Scientist: A phenylalanine sits on a loop of ribosome-binding factor A from Carboxydothermus hydrogenoformans, and a helical minibinder is placed against it.

The target is: MRVLASHKHERTAQAIKEAVAAIISREVKDPRLGFVSVTKVDLARDLSQAKIYISVYGSEEDKKNSFIALNSAKGFIKGELASRVRLRIMPELYFVEDPSIEYGARIMEILEGLKKEAGENESES

The starting binder is: SQAAKRAFANSIFKAADQIAEVVKKVKDPYKKLKGLEEAFEILQALYDALSDDDVELRSQFESYLKYYRKLMKEARKEVAAFEAAENQ

A model of the two together, with the target as the first chain:
């Protein structure tokens, strides 16, 4: 059974995710950085690359500015990551927009759905 | 920017307050619980994205998370009661 090698790879990707999230939230002080979340990390099997999936809240301008800030800070983030996660080699980092999450829109959808449920006893078509 | 971050967080808090009020009028206990849980997941995700330096925002999110845990606990009791009544 070869589950152990796959499990170690997944744990490494999770460690990178947690470390990068902490570095971005605590150490990247660029004013162009908006309200961001690291949603997942896709780590290449040979550790050559890591895709860091980012969800950004706000306008399209906030998204553009946040990615500018993250890419500008890439060298700093790599340096901090090296001190926090033991890696055989340091992967090249790629910051990628996660299209699956828009928290502002999601919470409004939840609210509107609940309003619909609350109104069914009094509803008019 | 810090102003944009606060404005966005305040819009989330406003929605969370409205959700907490509207669930009082929702009759379907499963939809009530689901809506509360989904909103809680959003609050938690945004809280986790905050810097340790965002002291005031962190405190505000912690208050909303605590309140939502209470609402979800109460909603879970409503689901249990509904299921017990259906088994009769």

What does the site look like?

Colleague: Every structure and outcome here is a computed prediction, with no experiment behind it. That target residue is Phe35, near Tyr57. The binder's first two helices also meet a target helix bearing Tyr103, Ile107, Ile110, Leu111 and Leu114. Each design is compared with the baseline, the best binder so far.

Scientist: Take A15L+L46I. Binder Ala15 touches target Ile107, and binder Leu46 lies against target Phe35, Tyr57 and Tyr103. What happens?

Colleague: Predicted affinity is about the same. Leu15 also reaches target Met108, while Ile46 keeps only Tyr103. Both remain hydrophobic, which may suffice.

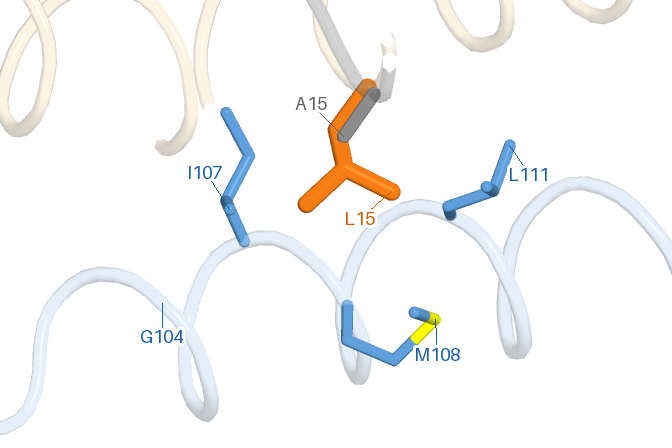
A15L near target Ile107 and Met108, with the old side chain gray, the new one orange and target residues blue. Throughout, dashed lines are the polar contacts of just the one model drawn; the text goes by what most predictions agree on, which may be fewer bonds.

Scientist: And K27E+A39E+L46W+A49Q? Besides Leu46's aromatic partners, binder Lys27 meets target Asn121, Ala39 grazes target Ile110, and Ala49 contacts target Ser37.

Colleague: That is predicted to impair binding greatly, and no reliable arrangement emerges. Tryptophan and glutamine might crowd the interface, but no mutation can be singled out.

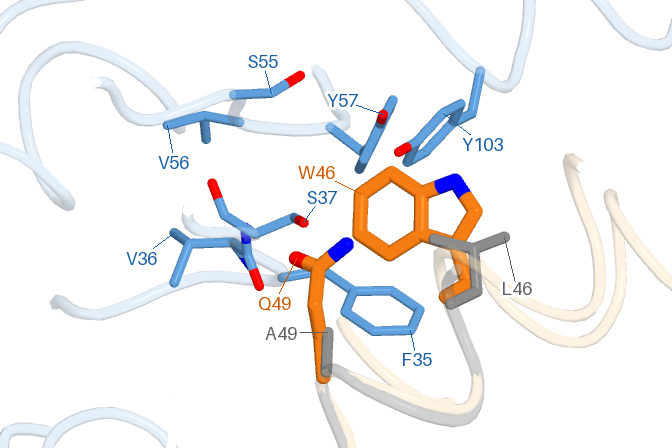
L46W and A49Q overlaid on the baseline pose, near target Phe35, Ser37 and Tyr57.

Scientist: What about I42L+A49S? Binder Ile42 rests on target Tyr103, Arg106 and Ile107, and Ala49 on target Ser37.

Colleague: Predicted binding hardly changes. Leu42 keeps the same partners, and Ser49 brushes target Ser25, Phe35 and Val36. Roughly preserving size probably makes both tolerable.

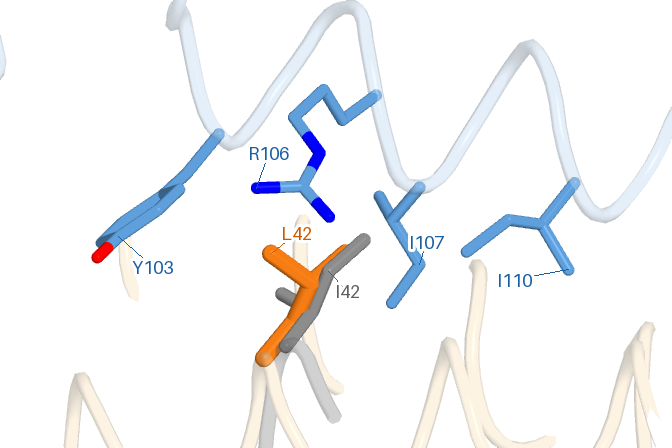
I42L beside target Tyr103, Arg106 and Ile107.

Scientist: V26M+L46I repeats the Leu46 mutation and replaces binder Val26, which contacts target Leu114, Glu117 and Ala118.

Colleague: Predicted affinity stays level. Met26 retains Leu114 and Ala118, and Ile46 again keeps only Tyr103. Leucine's reach to Phe35 and Tyr57 seems dispensable in this baseline.

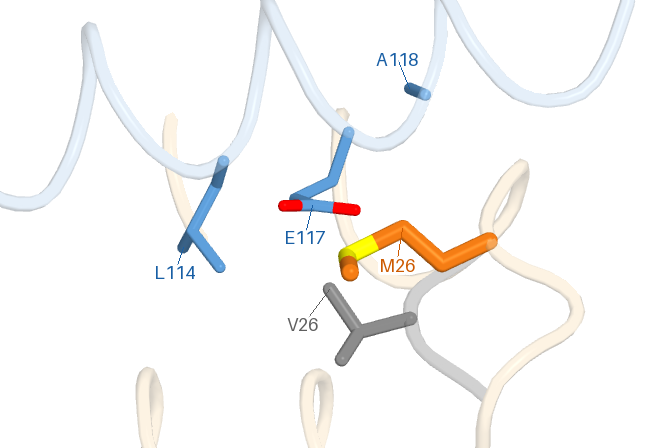
V26M beside target Leu114, Glu117 and Ala118.

Scientist: In S1I+S51A, binder Ser1 only skims target Pro31 and Leu33, and Ser51 skims target Ser25, Arg26 and Lys29. Does removing their hydroxyls matter?

Colleague: Predicted binding is essentially unchanged. Ile1 grazes Pro31 and Ala51 grazes Ser25, so little appears to be lost or gained.

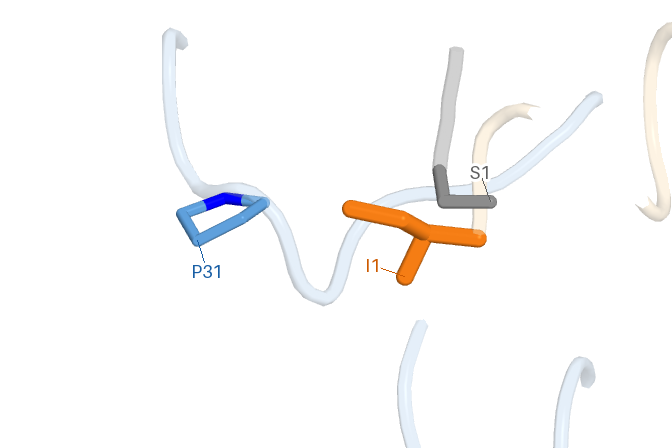
S1I near target Pro31.

Scientist: And S63G+Y67L, in the binder's third helix? Neither original residue has a consistent target contact.

Colleague: Predicted affinity is similar. The replacements have none either, presumably because they lie outside the interface.

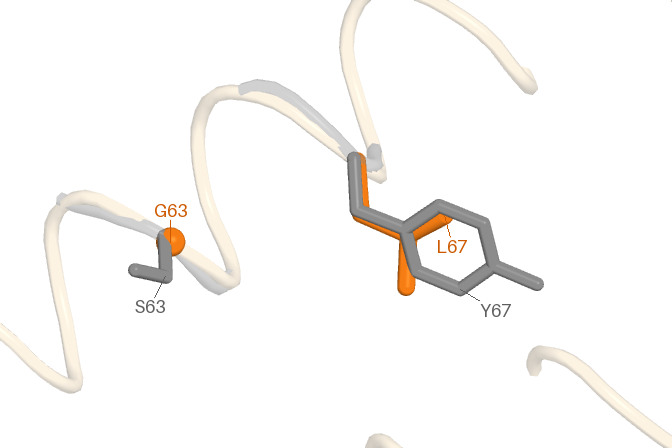
S63G and Y67L, with no target residue close enough to draw.

Scientist: Consider A4G+K25R+D52E+D53Q. Binder Ala4 has no stable partner and Lys25 touches target Ala118. In a binder loop, Asp52 and Asp53 form salt bridges with target Arg26 and Lys29, respectively.

Colleague: This is predicted to improve binding greatly, and all four mutations enter the baseline. Glu52 keeps the Arg26 salt bridge, lies against that residue and makes a backbone-to-backbone hydrogen bond with target Ser25. Gln53 hydrogen-bonds to Arg26's backbone and rests on Lys29. Gly4 and Arg25 merely brush target Asp62 and Ala118. Elsewhere, binder Lys5 gains a hydrogen bond to target Leu33's backbone, and binder Ala9 reaches Phe35. The longer loop side chains may let the binder seat more closely, though no mutation is isolated.

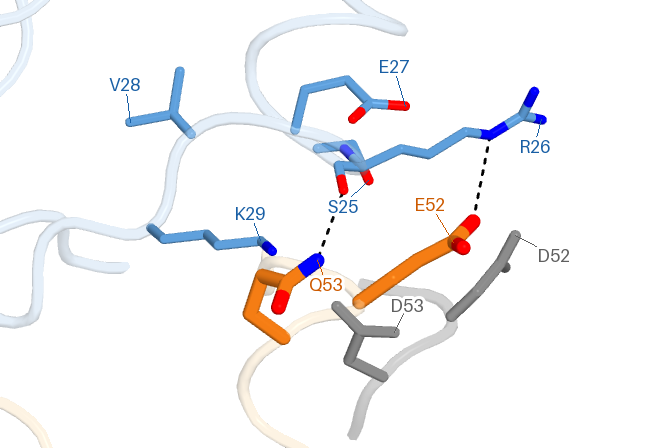
D52E and D53Q beside target Ser25, Arg26 and Lys29.

Scientist: Then K5A+F61Y? Binder Lys5 has that Leu33 bond and covers target Gly34 and Phe35. Binder Phe61 also contacts Phe35.

Colleague: Predicted affinity is lower. The binder shifts, neither replacement holds a target contact, and binder Phe8 and Ala9 lose Phe35. Alanine lacks lysine's reach and amino group, while tyrosine adds a hydroxyl to a nonpolar cluster. Either could be responsible.

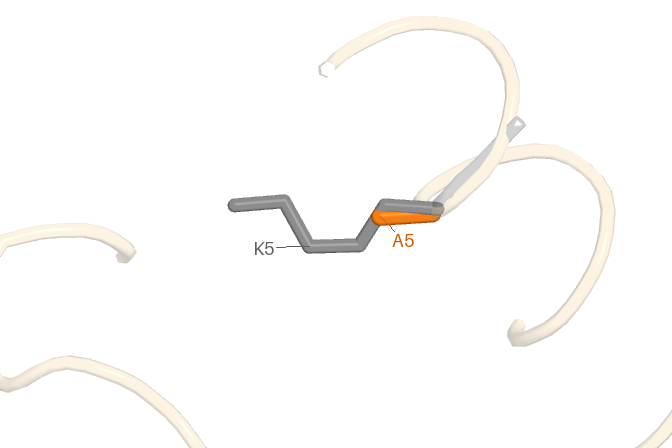
K5A, with no target residue close enough to draw.

Scientist: How about V23P+R25A+A39N+E52Q? Binder Val23 touches target Leu114, Arg25 and Ala39 graze target Ala118 and Ile110, and Glu52 engages target Ser25 and Arg26.

Colleague: Predicted affinity is far lower, with no dependable placement. Proline could disrupt the first helix, and glutamine cannot form the salt bridge, but their effects cannot be separated from the rest.

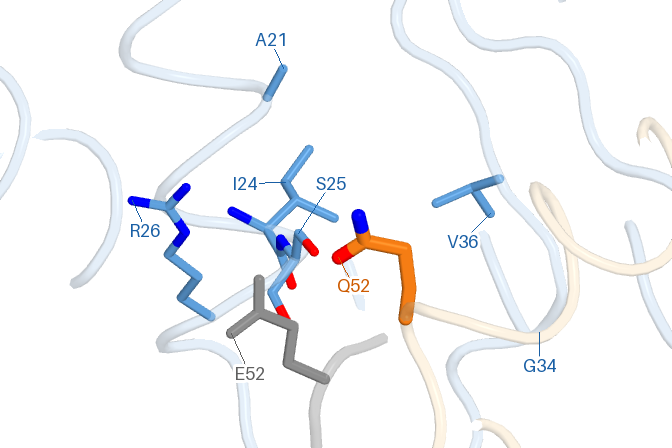
E52Q overlaid on the baseline pose, near target Ser25 and Arg26.

Scientist: V22L+A39Q enlarges binder Val22, against target Leu114 and Lys115, and Ala39, at the edge of target Ile110.

Colleague: It is predicted to impair binding. Leu22 keeps its partners and Gln39 skims target Ile107 and Ile110, but binder Ala9, Ile12 and Gln18 lose target Phe35, Ile107 and Leu111, respectively. Extra bulk may nudge the first helix away.

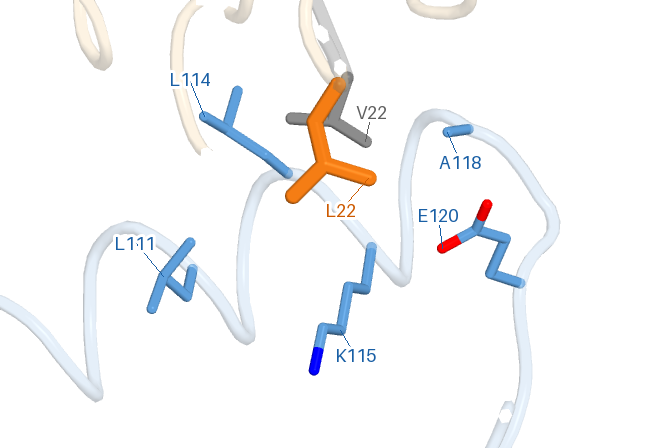
V22L beside target Leu111, Leu114 and Lys115.

Scientist: What does F8L+F61M do? Binder Phe8 contacts target Phe35, Tyr57 and Gly58, while Phe61 meets Phe35.

Colleague: Predicted affinity falls sharply. The pose moves, Leu8 keeps only Tyr57, Met61 loses contact, and binder Lys5 loses its hydrogen bond. Hydrophobicity alone seems insufficient here; Phe35 may need one or both flat rings against it.

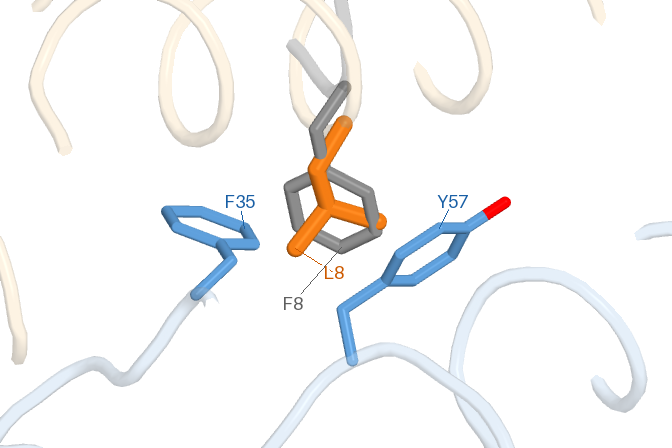
F8L near target Phe35 and Tyr57.

Scientist: And I19L+R25D? Binder Ile19 sits among target Ile107, Ile110, Leu111 and Leu114, and Arg25 grazes target Ala118.

Colleague: Predicted affinity is higher, so both mutations join the baseline. Leu19 gives up Ile107 but keeps the others, binder Val22 gains Leu111, and binder Val23 loses Leu114. Asp25 still only grazes Ala118. Leucine's shape may fit better, or the charge reversal may help; the contacts don't settle it.

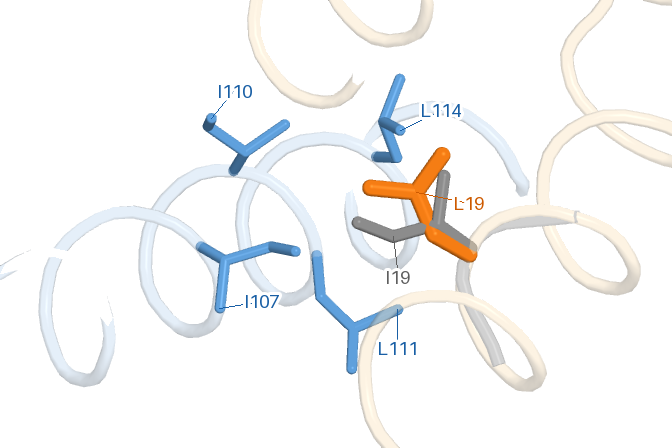
I19L among target Ile107, Ile110, Leu111 and Leu114.

Scientist: A39G+A49G removes two methyl groups. Binder Ala39 brushes target Ile110. Ala49 now nestles against target Phe35, Val36 and Tyr57, with a backbone hydrogen bond to Val36.

Colleague: That is predicted to impair binding severely. Gly49 keeps the hydrogen bond but loses the packing, Gly39 still brushes Ile110, and binder Leu19 loses target Leu111. The methyl at 49 may fill a small hollow, and glycines could also destabilize the second helix.

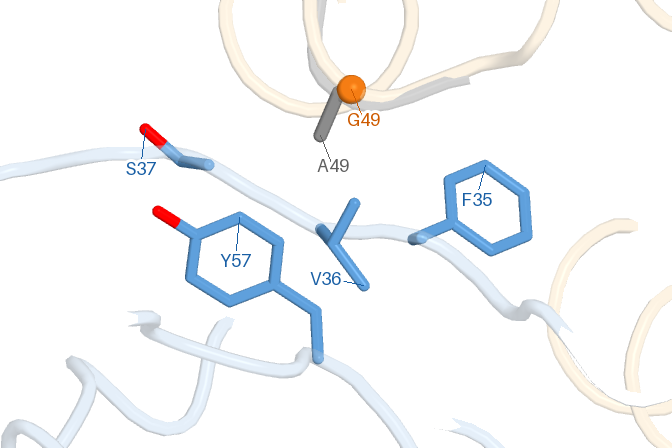
A49G beside target Phe35, Val36 and Tyr57.

Scientist: What of K5A+K32E+E38A+A39S? Binder Lys5 holds target Leu33, Gly34 and Phe35. Lys32 skims target Leu114, Glu38 rests on target Ile110, and Ala39 grazes it.

Colleague: Predicted affinity is much lower. Ala5 only brushes Phe35 and Glu32 has no steady partner, while Ala38 and Ser39 remain by Ile110. Binder Ala9 loses Phe35 too. Both designs containing K5A loosen this region, which implicates the lysine without isolating it.

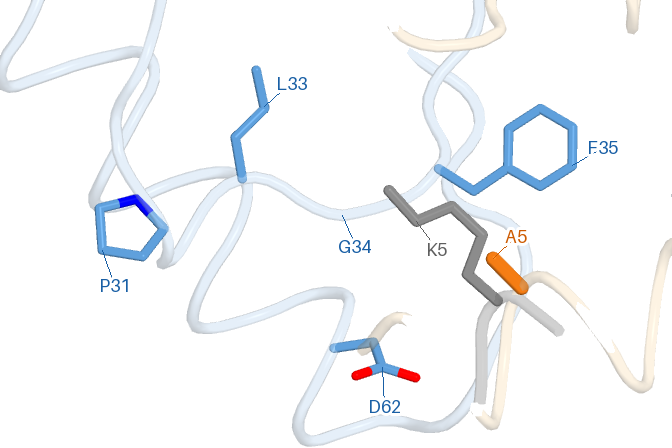
K5A near target Leu33, Gly34 and Phe35.

Scientist: Take S1Q+K31Y+K32L+F61L. Binder Ser1 now hydrogen-bonds to target Pro31's backbone and touches target Arg32 and Asn65. Binder Lys31 forms a salt bridge with target Glu117, Lys32 skims target Leu114, and Phe61 meets Phe35.

Colleague: The mutations are predicted to impair binding greatly, leaving no trustworthy pose. Removing Glu117's charged partner or the ring beside Phe35 could matter, as could replacing the serine.

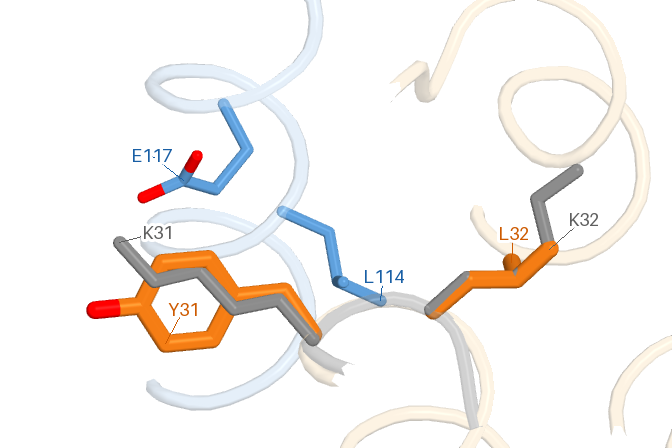
K31Y and K32L overlaid on the baseline pose, near target Leu114 and Glu117.

Scientist: And S1K+Q2D+A9K+E52D? Binder Ser1 and Gln2 both contact target Pro31, Ala9 touches Phe35, and Glu52 engages target Ser25 and Arg26.

Colleague: Predicted affinity drops steeply. The binder moves, none of the replacements keeps a steady contact, and binder Ile12 and Ala15 lose target Ile107. Lysine may be too large at 9. Aspartate at 52 makes a salt bridge in the starting binder, so its shortness alone is an incomplete explanation.

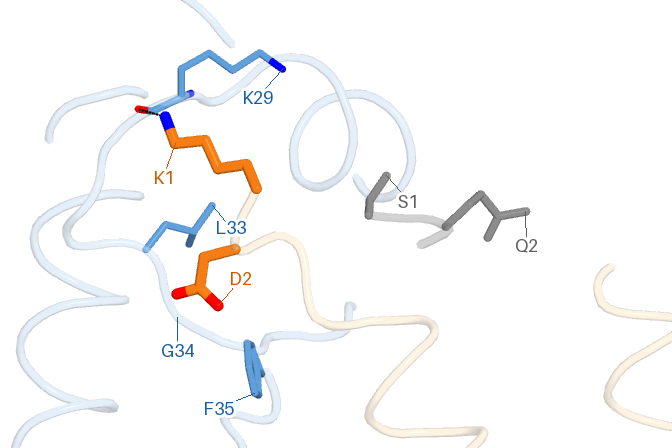
S1K and Q2D near target Lys29, Leu33, Gly34 and Phe35.

Scientist: What happens with A49L+Q53W? Binder Ala49 fits against target Phe35, Val36 and Tyr57, and Gln53 engages target Arg26 and Lys29.

Colleague: Predicted affinity is far lower. The binder relocates, putting Leu49 against target Tyr53, Pro99 and Tyr103, while binder Trp53 has no stable partner. Leucine may overfill alanine's space, or tryptophan may fail to replace glutamine's hydrogen bond.

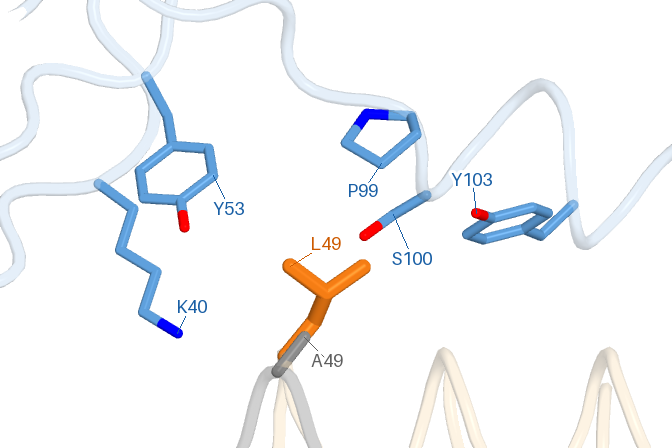
A49L near target Tyr53, Pro99 and Tyr103.

Scientist: Which design is best overall?

Colleague: The one carrying A4G+I19L+K25D+D52E+D53Q relative to the start. Its predicted affinity is far higher, and its interface is modelled with confidence.

Its sequence is: SQAGKRAFANSIFKAADQLAEVVKDVKDPYKKLKGLEEAFEILQALYDALSEQDVELRSQFESYLKYYRKLMKEARKEVAAFEAAENQ

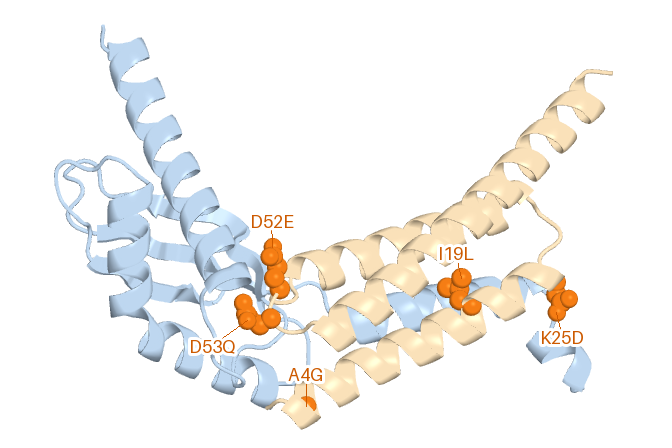
The final complex, with the target pale blue, the binder pale orange and side chains differing from the start as orange spheres.

Scientist: So what does this target want from a binder?

Colleague: The predictions favor a close enclosure of target Phe35: binder phenylalanines at 8 and 61, small residues at 9 and 49, and Lys5 reaching target Leu33's backbone. Beside it, they favor binder Glu52 and Gln53, pairing charge and hydrogen bonds with target Ser25 and Arg26.

Along the target helix from Tyr103 to Leu114, they favor aliphatic side chains at binder positions 12, 19, 22, 42 and 46, with Leu19 and Val22 in the best design and binder Lys31 opposite target Glu117. Binder positions 15, 26, 42 and 46 tolerate some hydrophobic swaps.

They disfavor losing the rings or lysine around Phe35, bulk or glycine at binder 49, and proline in the first helix. Every design replacing binder Ala39 also has lower predicted affinity. Because mutations always come in groups, each single-position preference remains an inference.